Shaping a nanobody to an actinomycete glutaredoxin

How can one binder satisfy a surface that is both greasy and charged? This site on a glutaredoxin family protein from Actinomycetes sets aromatic rings among acidic and basic side chains. Covering the rings shields them from water, but covering a charge is costly unless a partner replaces the water it loses.

The target sequence: MSGRPARVLLYSRPGCHLCDDARTVVEQVCAELGERFEEVDITTSPDLQDRFGEEIPVTFVDGRQHDFWRVDPARLRAALA

The starting nanobody (VHH): QVQLQESGGGLVQPGGSLRLSCAASGSSVSDYPVGWYRQAPGKQREPVAISYLDGYILYAEPVKGRFTISRDNAQNKVYLQMNSLKPEDTAVYYCWLKDLETYRSSWGQGTQVTVSS

Co-folded model of the target and the binder:
Amino acid sequence: MSGRPARVLLYSRPGCHLCDDARTVVEQVCAELGERFEEVDITTSPDLQDRFGEEIPVTFVDGRQHDFWRVDPARLRAALA
Amino acid sequence: QVQLQESGGGLVQPGGSLRLSCAASGSSVSDYPVGWYRQAPGKQREPVAISYLDGYILYAEPVKGRFTISRDNAQNKVYLQMNSLKPEDTAVYYCWLKDLETYRSSWGQGTQVTVSS
Repeated sequence: MSGRPARVLLYSRPGCHLCDDARTVVEQVCAELGERFEEVDITTSPDLQDRFGEEIPVTFVDGRQHDFWRVDPARLRAALA
Repeated sequence: QVQLQESGGGLVQPGGSLRLSCAASGSSVSDYPVGWYRQAPGKQREPVAISYLDGYILYAEPVKGRFTISRDNAQNKVYLQMNSLKPEDTAVYYCWLKDLETYRSSWGQGTQVTVSS
């Protein structure tokens, strides 16, 4: 299963305290449900910074934007179900 | 393109209340996540309240229990009721809307809220 695309994408940047909190939630929920996530540092892309820089952390589930700023475990679990 | 204009800011004593209003045009607020951000002098703009399309509402911890975001889809407006105001609530408040197809944000020009004796 390690070759499957991740269902969760987390946009973040270094030095972002809220991003660290969100990562913890995403790691926990994904581990519980047997899902994978990937993280993208938005500072590597001017386009990502323009679109998401005021809202990070931003999560996507299955290619659709899910939550901004924070990640609620119950909401993420429901989106992955 | 959606255009947003805030109103209702002003000078208020600690413990007082204000209701901010955001009038939208060009599109319906019912189609977008909407929210309020604020920027105090010398600080970065920060989220205060976000209302998601599915009805979920998220508040910043310092304002929980004191601020309430709401929508009026018929008048195409978003409100922020601010109660029990404190000096640390002093900031320019911005109405915000997110287009989930383009991922571009729309911002108002801001309304000043000053909480002082």

Every structure and outcome here comes from computation, and none from measurement. Numbering runs sequentially along each chain, without an antibody scheme. Each candidate makes a single swap in the template, the best design so far, and replaces it only if predicted to bind better.

1. The binder's Ile50, in CDR2, rests against the target's Phe68 and Trp69. What happens when I50F puts a ring there?

Result: Predicted affinity increases, and this becomes the template. Phe50 meets the same residues, probably covering their rings more fully with its broad face. Elsewhere, the binder's Tyr37 settles against the target's Glu54, while its Ser105 loses a hydrogen bond to Glu55.

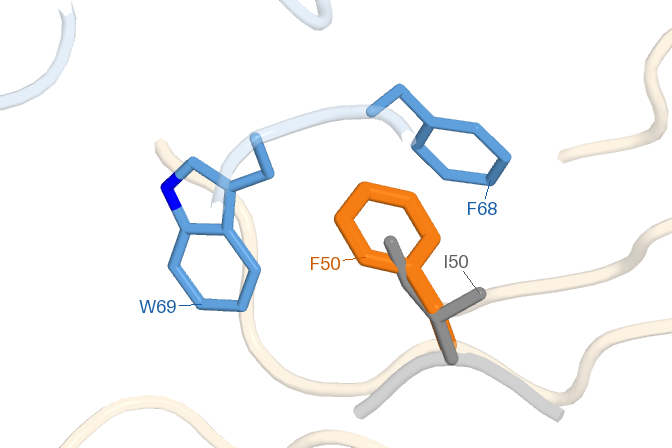
I50F, with the old side chain in gray, the new one in orange and the target's Phe68 and Trp69 in blue. Dashes in these pictures mark polar contacts in a single prediction; the text follows the consensus of the predictions, so the two can differ.

2. Leu58, also in the binder's CDR2, touches the target's Trp69. How does the polar swap L58Q fare?

Result: The modelled interface improves, and the swap is carried forward. Gln58 keeps the contact and adds a hydrogen bond to the backbone of the target's Phe68, the likely benefit. The binder's Lys64 also no longer crowds the target's like-charged Arg70.

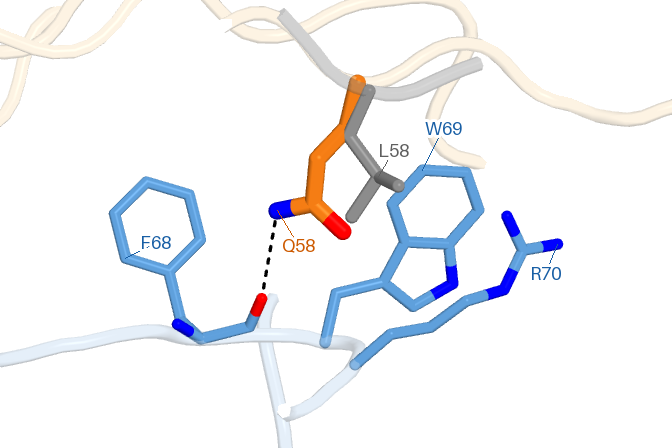
L58Q beside the target's Phe68, Trp69 and Arg70.

3. The binder's Asp54, in CDR2, forms a salt bridge with the target's Arg75. What does the hydrophobic swap D54L do?

Result: Computed binding goes down sharply. Leu54 finds no lasting contact, presumably because similar size cannot stand in for negative charge.

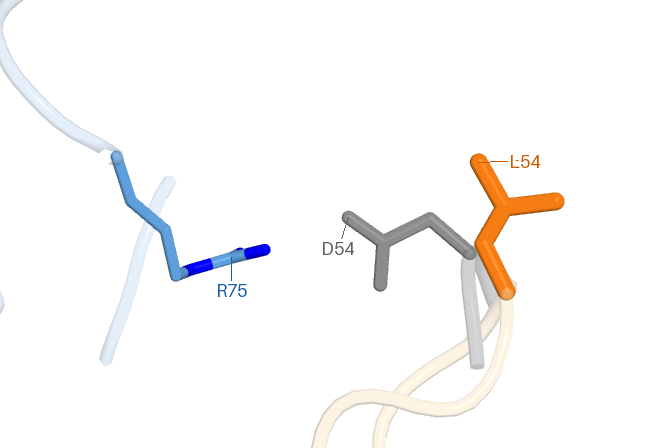
D54L with the target's Arg75.

4. In CDR3, the binder's Lys98 pairs with the target's Glu55 and hydrogen-bonds to the backbone of its Arg51. What follows from K98Y?

Result: This candidate is a much poorer predicted binder. Tyr98 retains the backbone bond and lies against the target's Glu55 and Phe68, but the salt bridge is gone. New hydrogen bonds to Glu55 from the binder's Trp96 and Ser105 apparently cannot compensate.

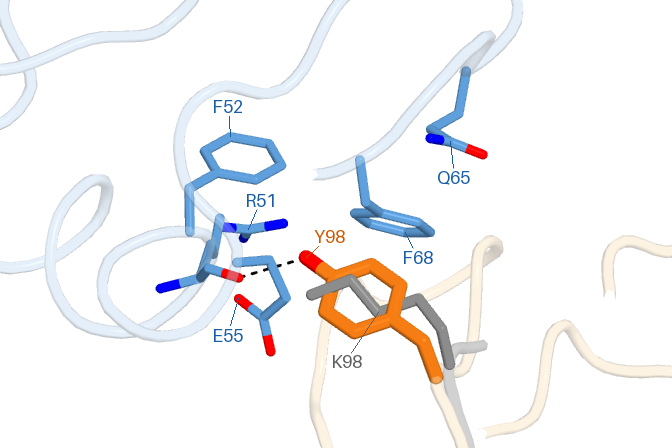
K98Y among the target's Arg51, Glu55 and Phe68.

5. The binder's Trp96, in CDR3, leans on the target's Phe68. How does the site respond to a small amide, W96N?

Result: The modelled interface deteriorates badly. Asn96 holds no stable contact, and the binder's Pro33 also leaves Phe68. Removing the large indole probably leaves that ring poorly enclosed.

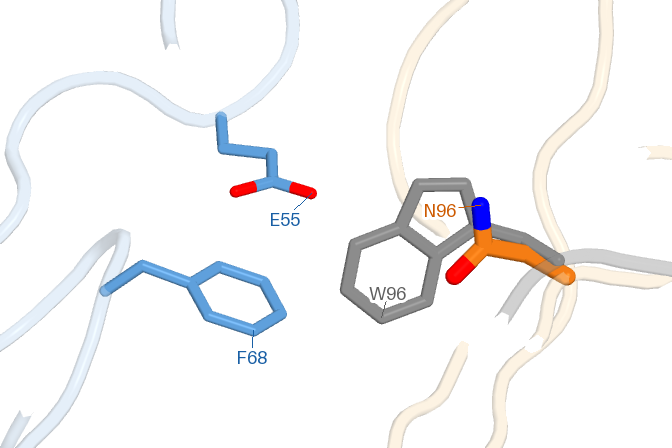
W96N near the target's Glu55 and Phe68.

6. The binder's Tyr56, in CDR2, lies against the target's Arg75. What if Y56I makes it aliphatic?

Result: Predicted affinity decreases greatly. The complex has no reliable modelled arrangement, so contacts cannot explain the loss. One possibility is that arginine's flat, charged end favors an aromatic face.

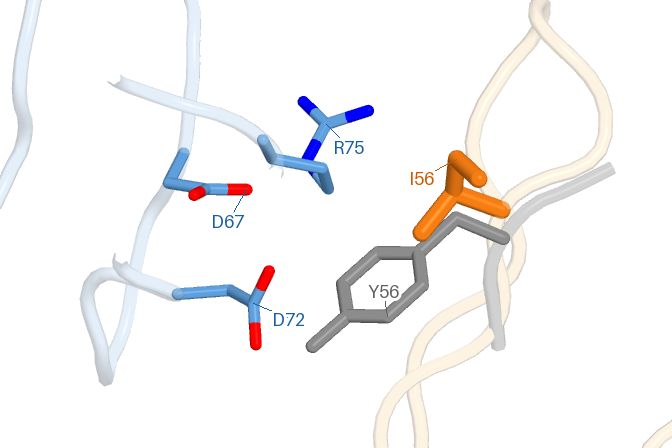
Y56I with the target's Asp67, Asp72 and Arg75.

7. Y56E offers the target's Arg75 an opposite charge in place of the binder's Tyr56 ring. How does that trade work out?

Result: Computed binding goes far down, again without a trustworthy placement. The target's nearby Asp67 and Asp72 might repel glutamate, but the missing ring is the simpler guess, since it also covers isoleucine.

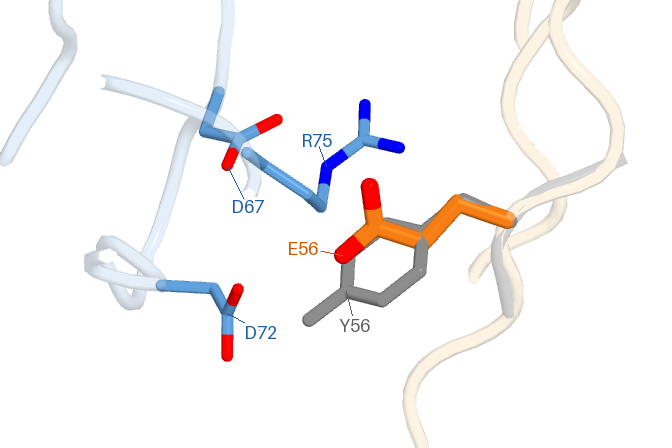
Y56E laid onto the earlier design's pose, near the target's Asp67, Asp72 and Arg75.

8. The binder's Gln58 touches the target's Trp69 and bonds to the Phe68 backbone. What comes of the shorter, branched Q58T?

Result: The candidate is a far poorer predicted binder. Thr58 still meets Trp69 but loses the hydrogen bond, probably for lack of reach. A new salt bridge between the binder's Glu61 and the target's Arg70 does not rescue it.

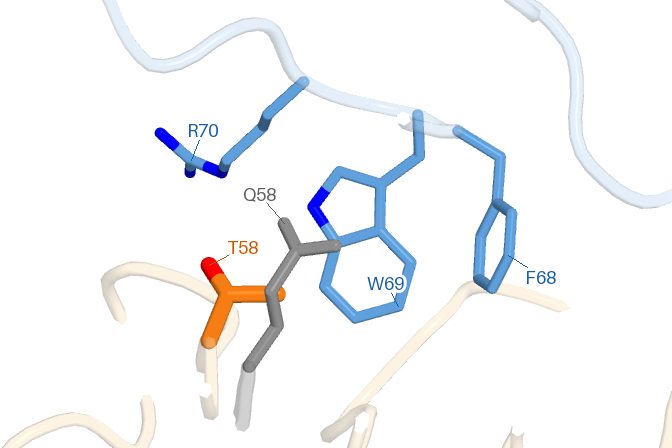
Q58T beside the target's Phe68, Trp69 and Arg70.

9. W96F gives the binder a smaller aromatic where Trp96 meets the target's Phe68. Does ring size matter?

Result: Predicted affinity decreases steeply. Phe96 only grazes Phe68, and the binder's Arg45 loses its salt bridge to the target's Glu54. Taken with asparagine, this suggests that the position needs tryptophan's full span.

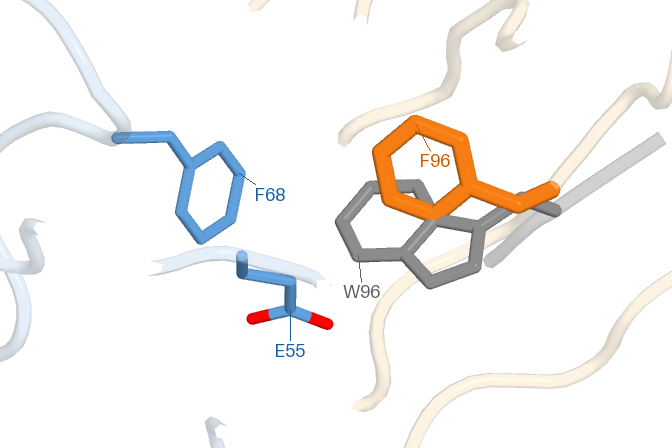
W96F near the target's Glu55 and Phe68.

10. D54Q replaces the binder's Asp54, partner of the target's Arg75, with a neutral but polar side chain. What is the effect?

Result: Computed binding goes down, though less than with leucine. Gln54 makes no persistent contact either. Polarity may soften the loss, but both swaps point to the value of the salt bridge.

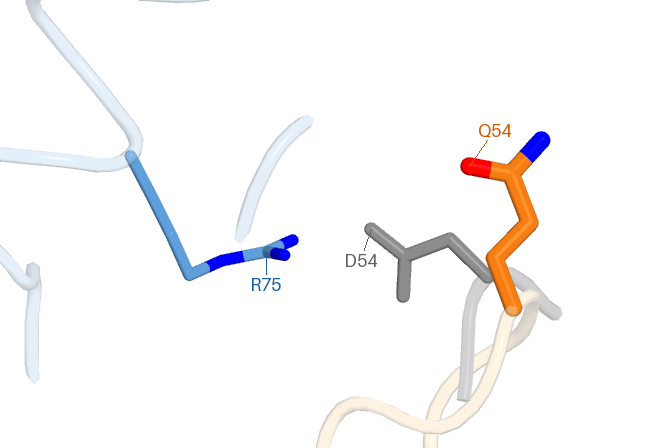
D54Q with the target's Arg75.

11. The binder's Tyr103, in CDR3, nestles among the target's Arg51, Phe52, Phe60 and Gln65. How does the flexible, charged Y103K compare?

Result: The modelled interface deteriorates severely. Lys103 loses Gln65 but keeps the rest. A thin chain probably fills this pocket less well than a ring, and it brings positive charge toward Arg51.

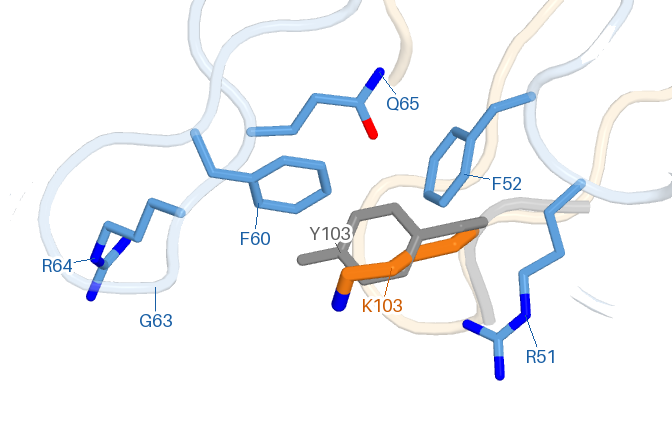
Y103K among the target's Arg51, Phe52, Phe60 and Gln65.

12. Acidic residues lie near the target's Arg75, where the binder's Tyr56 rests. What does Y56R make of these surroundings?

Result: Predicted affinity decreases by a wide margin. Arg56 bridges to the target's Asp67 but presses its charge against Arg75, and the binder's Gln58 loses its bond to the Phe68 backbone. Repulsion may contribute, although every replacement tried here also lacks the aromatic ring.

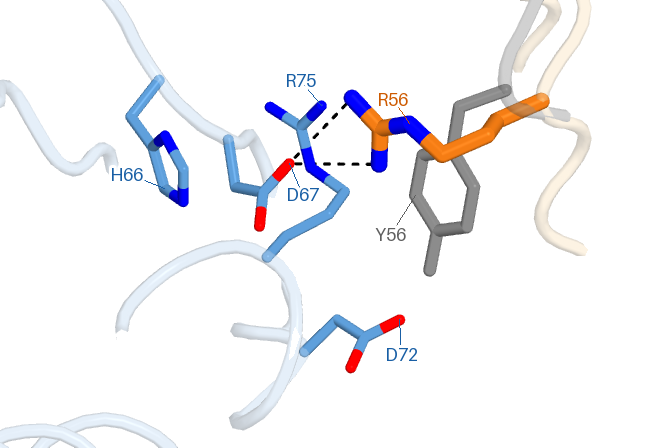
Y56R with the target's Asp67, Asp72 and Arg75.

13. Y103R puts a flat cation where the binder's Tyr103 contacts the target's Arg51, Phe52, Phe60 and Gln65. How is it received?

Result: Computed binding goes down heavily. Arg103 gains a salt bridge to the target's Glu55 and a hydrogen bond to Gln65, but leaves Phe60 and sits near Arg51's like charge. The binder's Arg45 and Arg104 lose bridges to the target's Glu54 and Asp47, respectively. The new bonds seem a poor exchange for the ring.

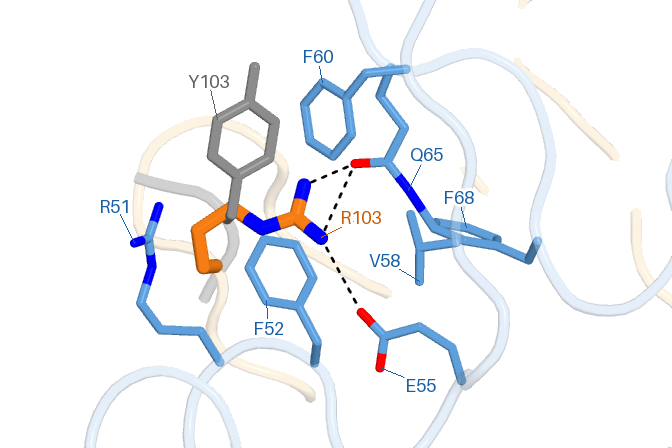
Y103R among the target's Arg51, Phe52, Glu55, Phe60 and Gln65.

14. The binder's Tyr103 spans from the target's Arg51 and Phe52 to Phe60 and Gln65. What about a compact hydrophobe, Y103V?

Result: This is a much poorer predicted binder. Val103 reaches only Arg51 and Phe52, suggesting that avoiding positive charge is not enough to fit this pocket.

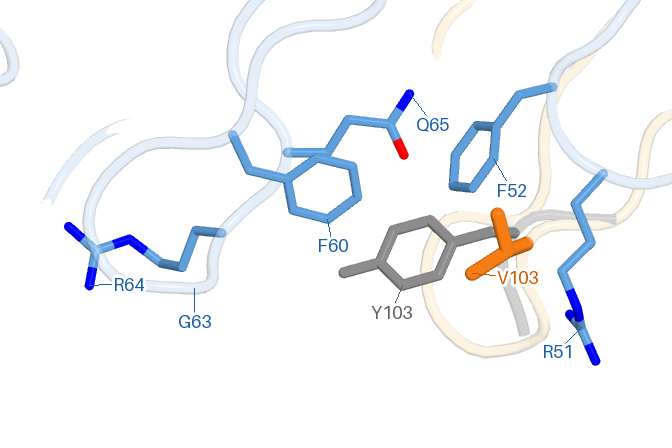
Y103V with the target's Arg51, Phe52, Phe60 and Gln65.

15. The binder's Phe50 covers the target's Phe68 and Trp69. What changes with the polar swap F50N?

Result: The modelled interface deteriorates greatly. Asn50 keeps Phe68 but loses Trp69, and the binder's Tyr37 and Arg45 release the target's Glu54. The order of phenylalanine, isoleucine, then asparagine suggests that broad nonpolar coverage matters here.

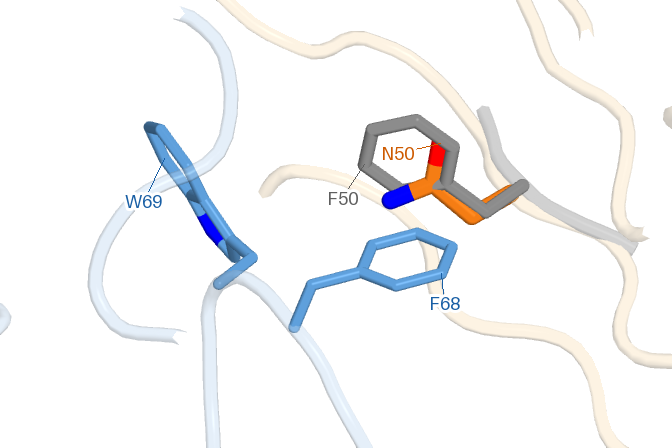
F50N beside the target's Phe68 and Trp69.

16. The binder's Thr102, in CDR3, merely brushes the target's Arg51. What does trimming it with T102A do?

Result: Computed binding goes down markedly. Ala102 has no sustained contact, and the neighboring Arg104 loses its salt bridges to the target's Asp47 and Asp50. Threonine's faint contact hardly explains this, so it may instead support the loop's shape.

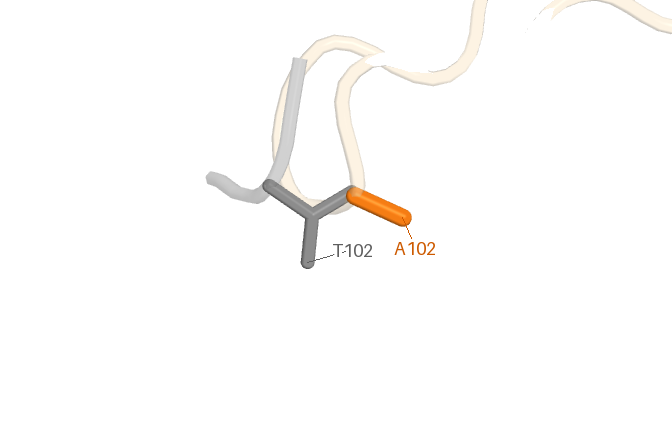
T102A, with no target residue close enough to be drawn.

17. Q58N keeps the binder's amide but shortens the side chain that meets the target's Trp69 and Phe68 backbone. Does a single methylene make a difference?

Result: Predicted affinity decreases sharply. Asn58 loses both interactions and only skims the target's Arg70. Of the residues tried, glutamine alone seems to combine the necessary reach with a hydrogen-bonding tip.

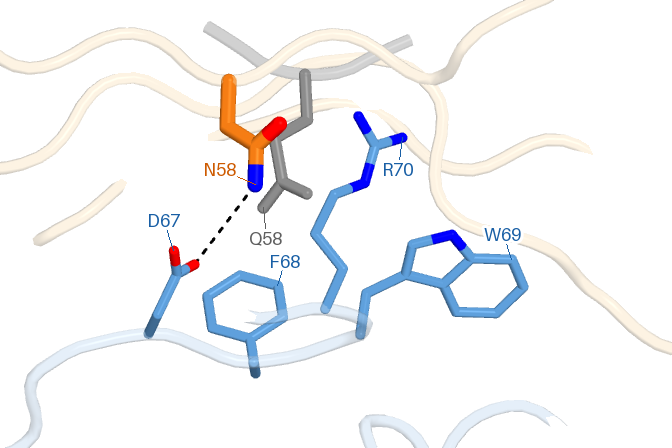
Q58N near the target's Phe68, Trp69 and Arg70.

18. Y103I sets a hydrophobe longer than valine where the binder's Tyr103 meets the target's Arg51, Phe52, Phe60 and Gln65. How does it perform?

Result: It is a far poorer predicted binder. Like valine, Ile103 touches only Arg51 and Phe52. No replacement preserves all of tyrosine's contacts, so its length and flat shape probably both count.

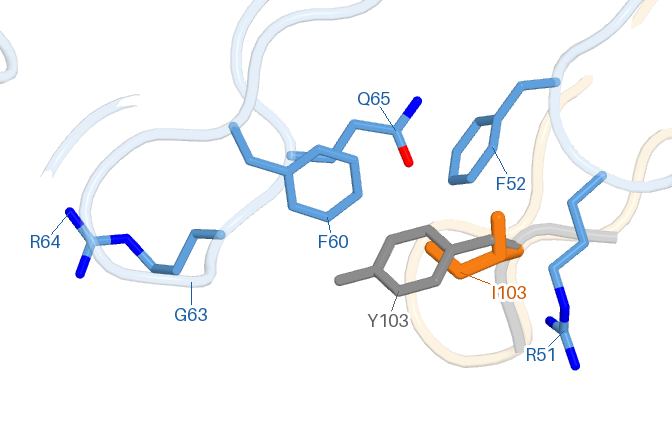
Y103I with the target's Arg51, Phe52, Phe60 and Gln65.

19. The binder's Pro33, in CDR1, sits against the target's Phe68. What happens with the bulkier P33Y?

Result: Computed binding goes up, and this becomes the template. Tyr33 keeps Phe68 and extends to the target's Gln65, while the binder's Trp96 gains contact with Glu55. The ring likely fills space that proline leaves open.

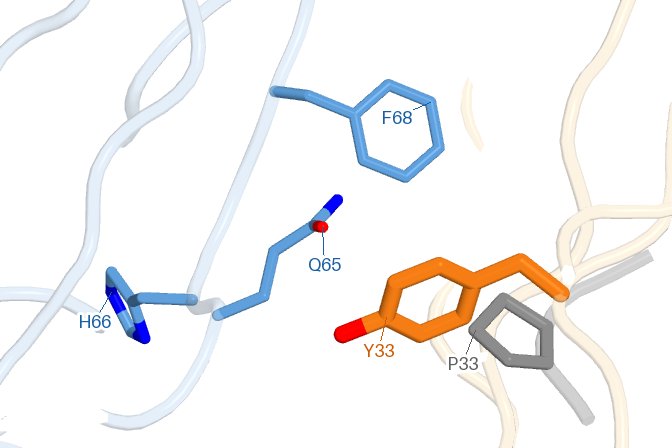
P33Y beside the target's Gln65, His66 and Phe68.

The best design overall carries I50F, L58Q and P33Y. It is a far better predicted binder than the start, with a confidently modelled interface.

Its sequence: QVQLQESGGGLVQPGGSLRLSCAASGSSVSDYYVGWYRQAPGKQREPVAFSYLDGYIQYAEPVKGRFTISRDNAQNKVYLQMNSLKPEDTAVYYCWLKDLETYRSSWGQGTQVTVSS

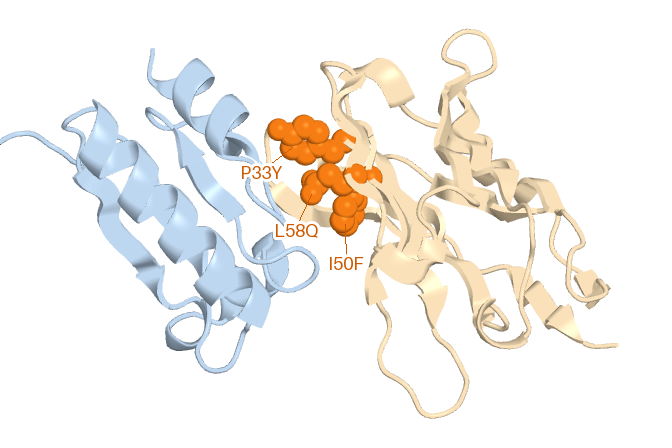
The whole final complex, with the target pale blue, the binder pale orange and the side chains that differ from the start as orange spheres.

What, then, does this target want? The predictions favor surrounding its Phe68 and Trp69 with large aromatics: the binder's Tyr33, Phe50 and Trp96, alongside the untested Tyr52. They favor glutamine at binder position 58, long enough to bond to the target's backbone. Tyrosine is preferred at 56, against the target's Arg75, and at 103, spanning its Arg51, Phe52, Phe60 and Gln65.

Around these rings, the predictions favor matched charges: the binder's Asp54 with the target's Arg75, and its Lys98 with Glu55. The binder's Arg45 and Arg104 add modelled salt bridges, though neither is swapped, and Thr102 seems worth keeping despite its slight contact. The changes to avoid are shrinking the aromatics, shortening Gln58, neutralizing paired charges, and trading a well-seated ring for a salt bridge beside one of the target's arginines.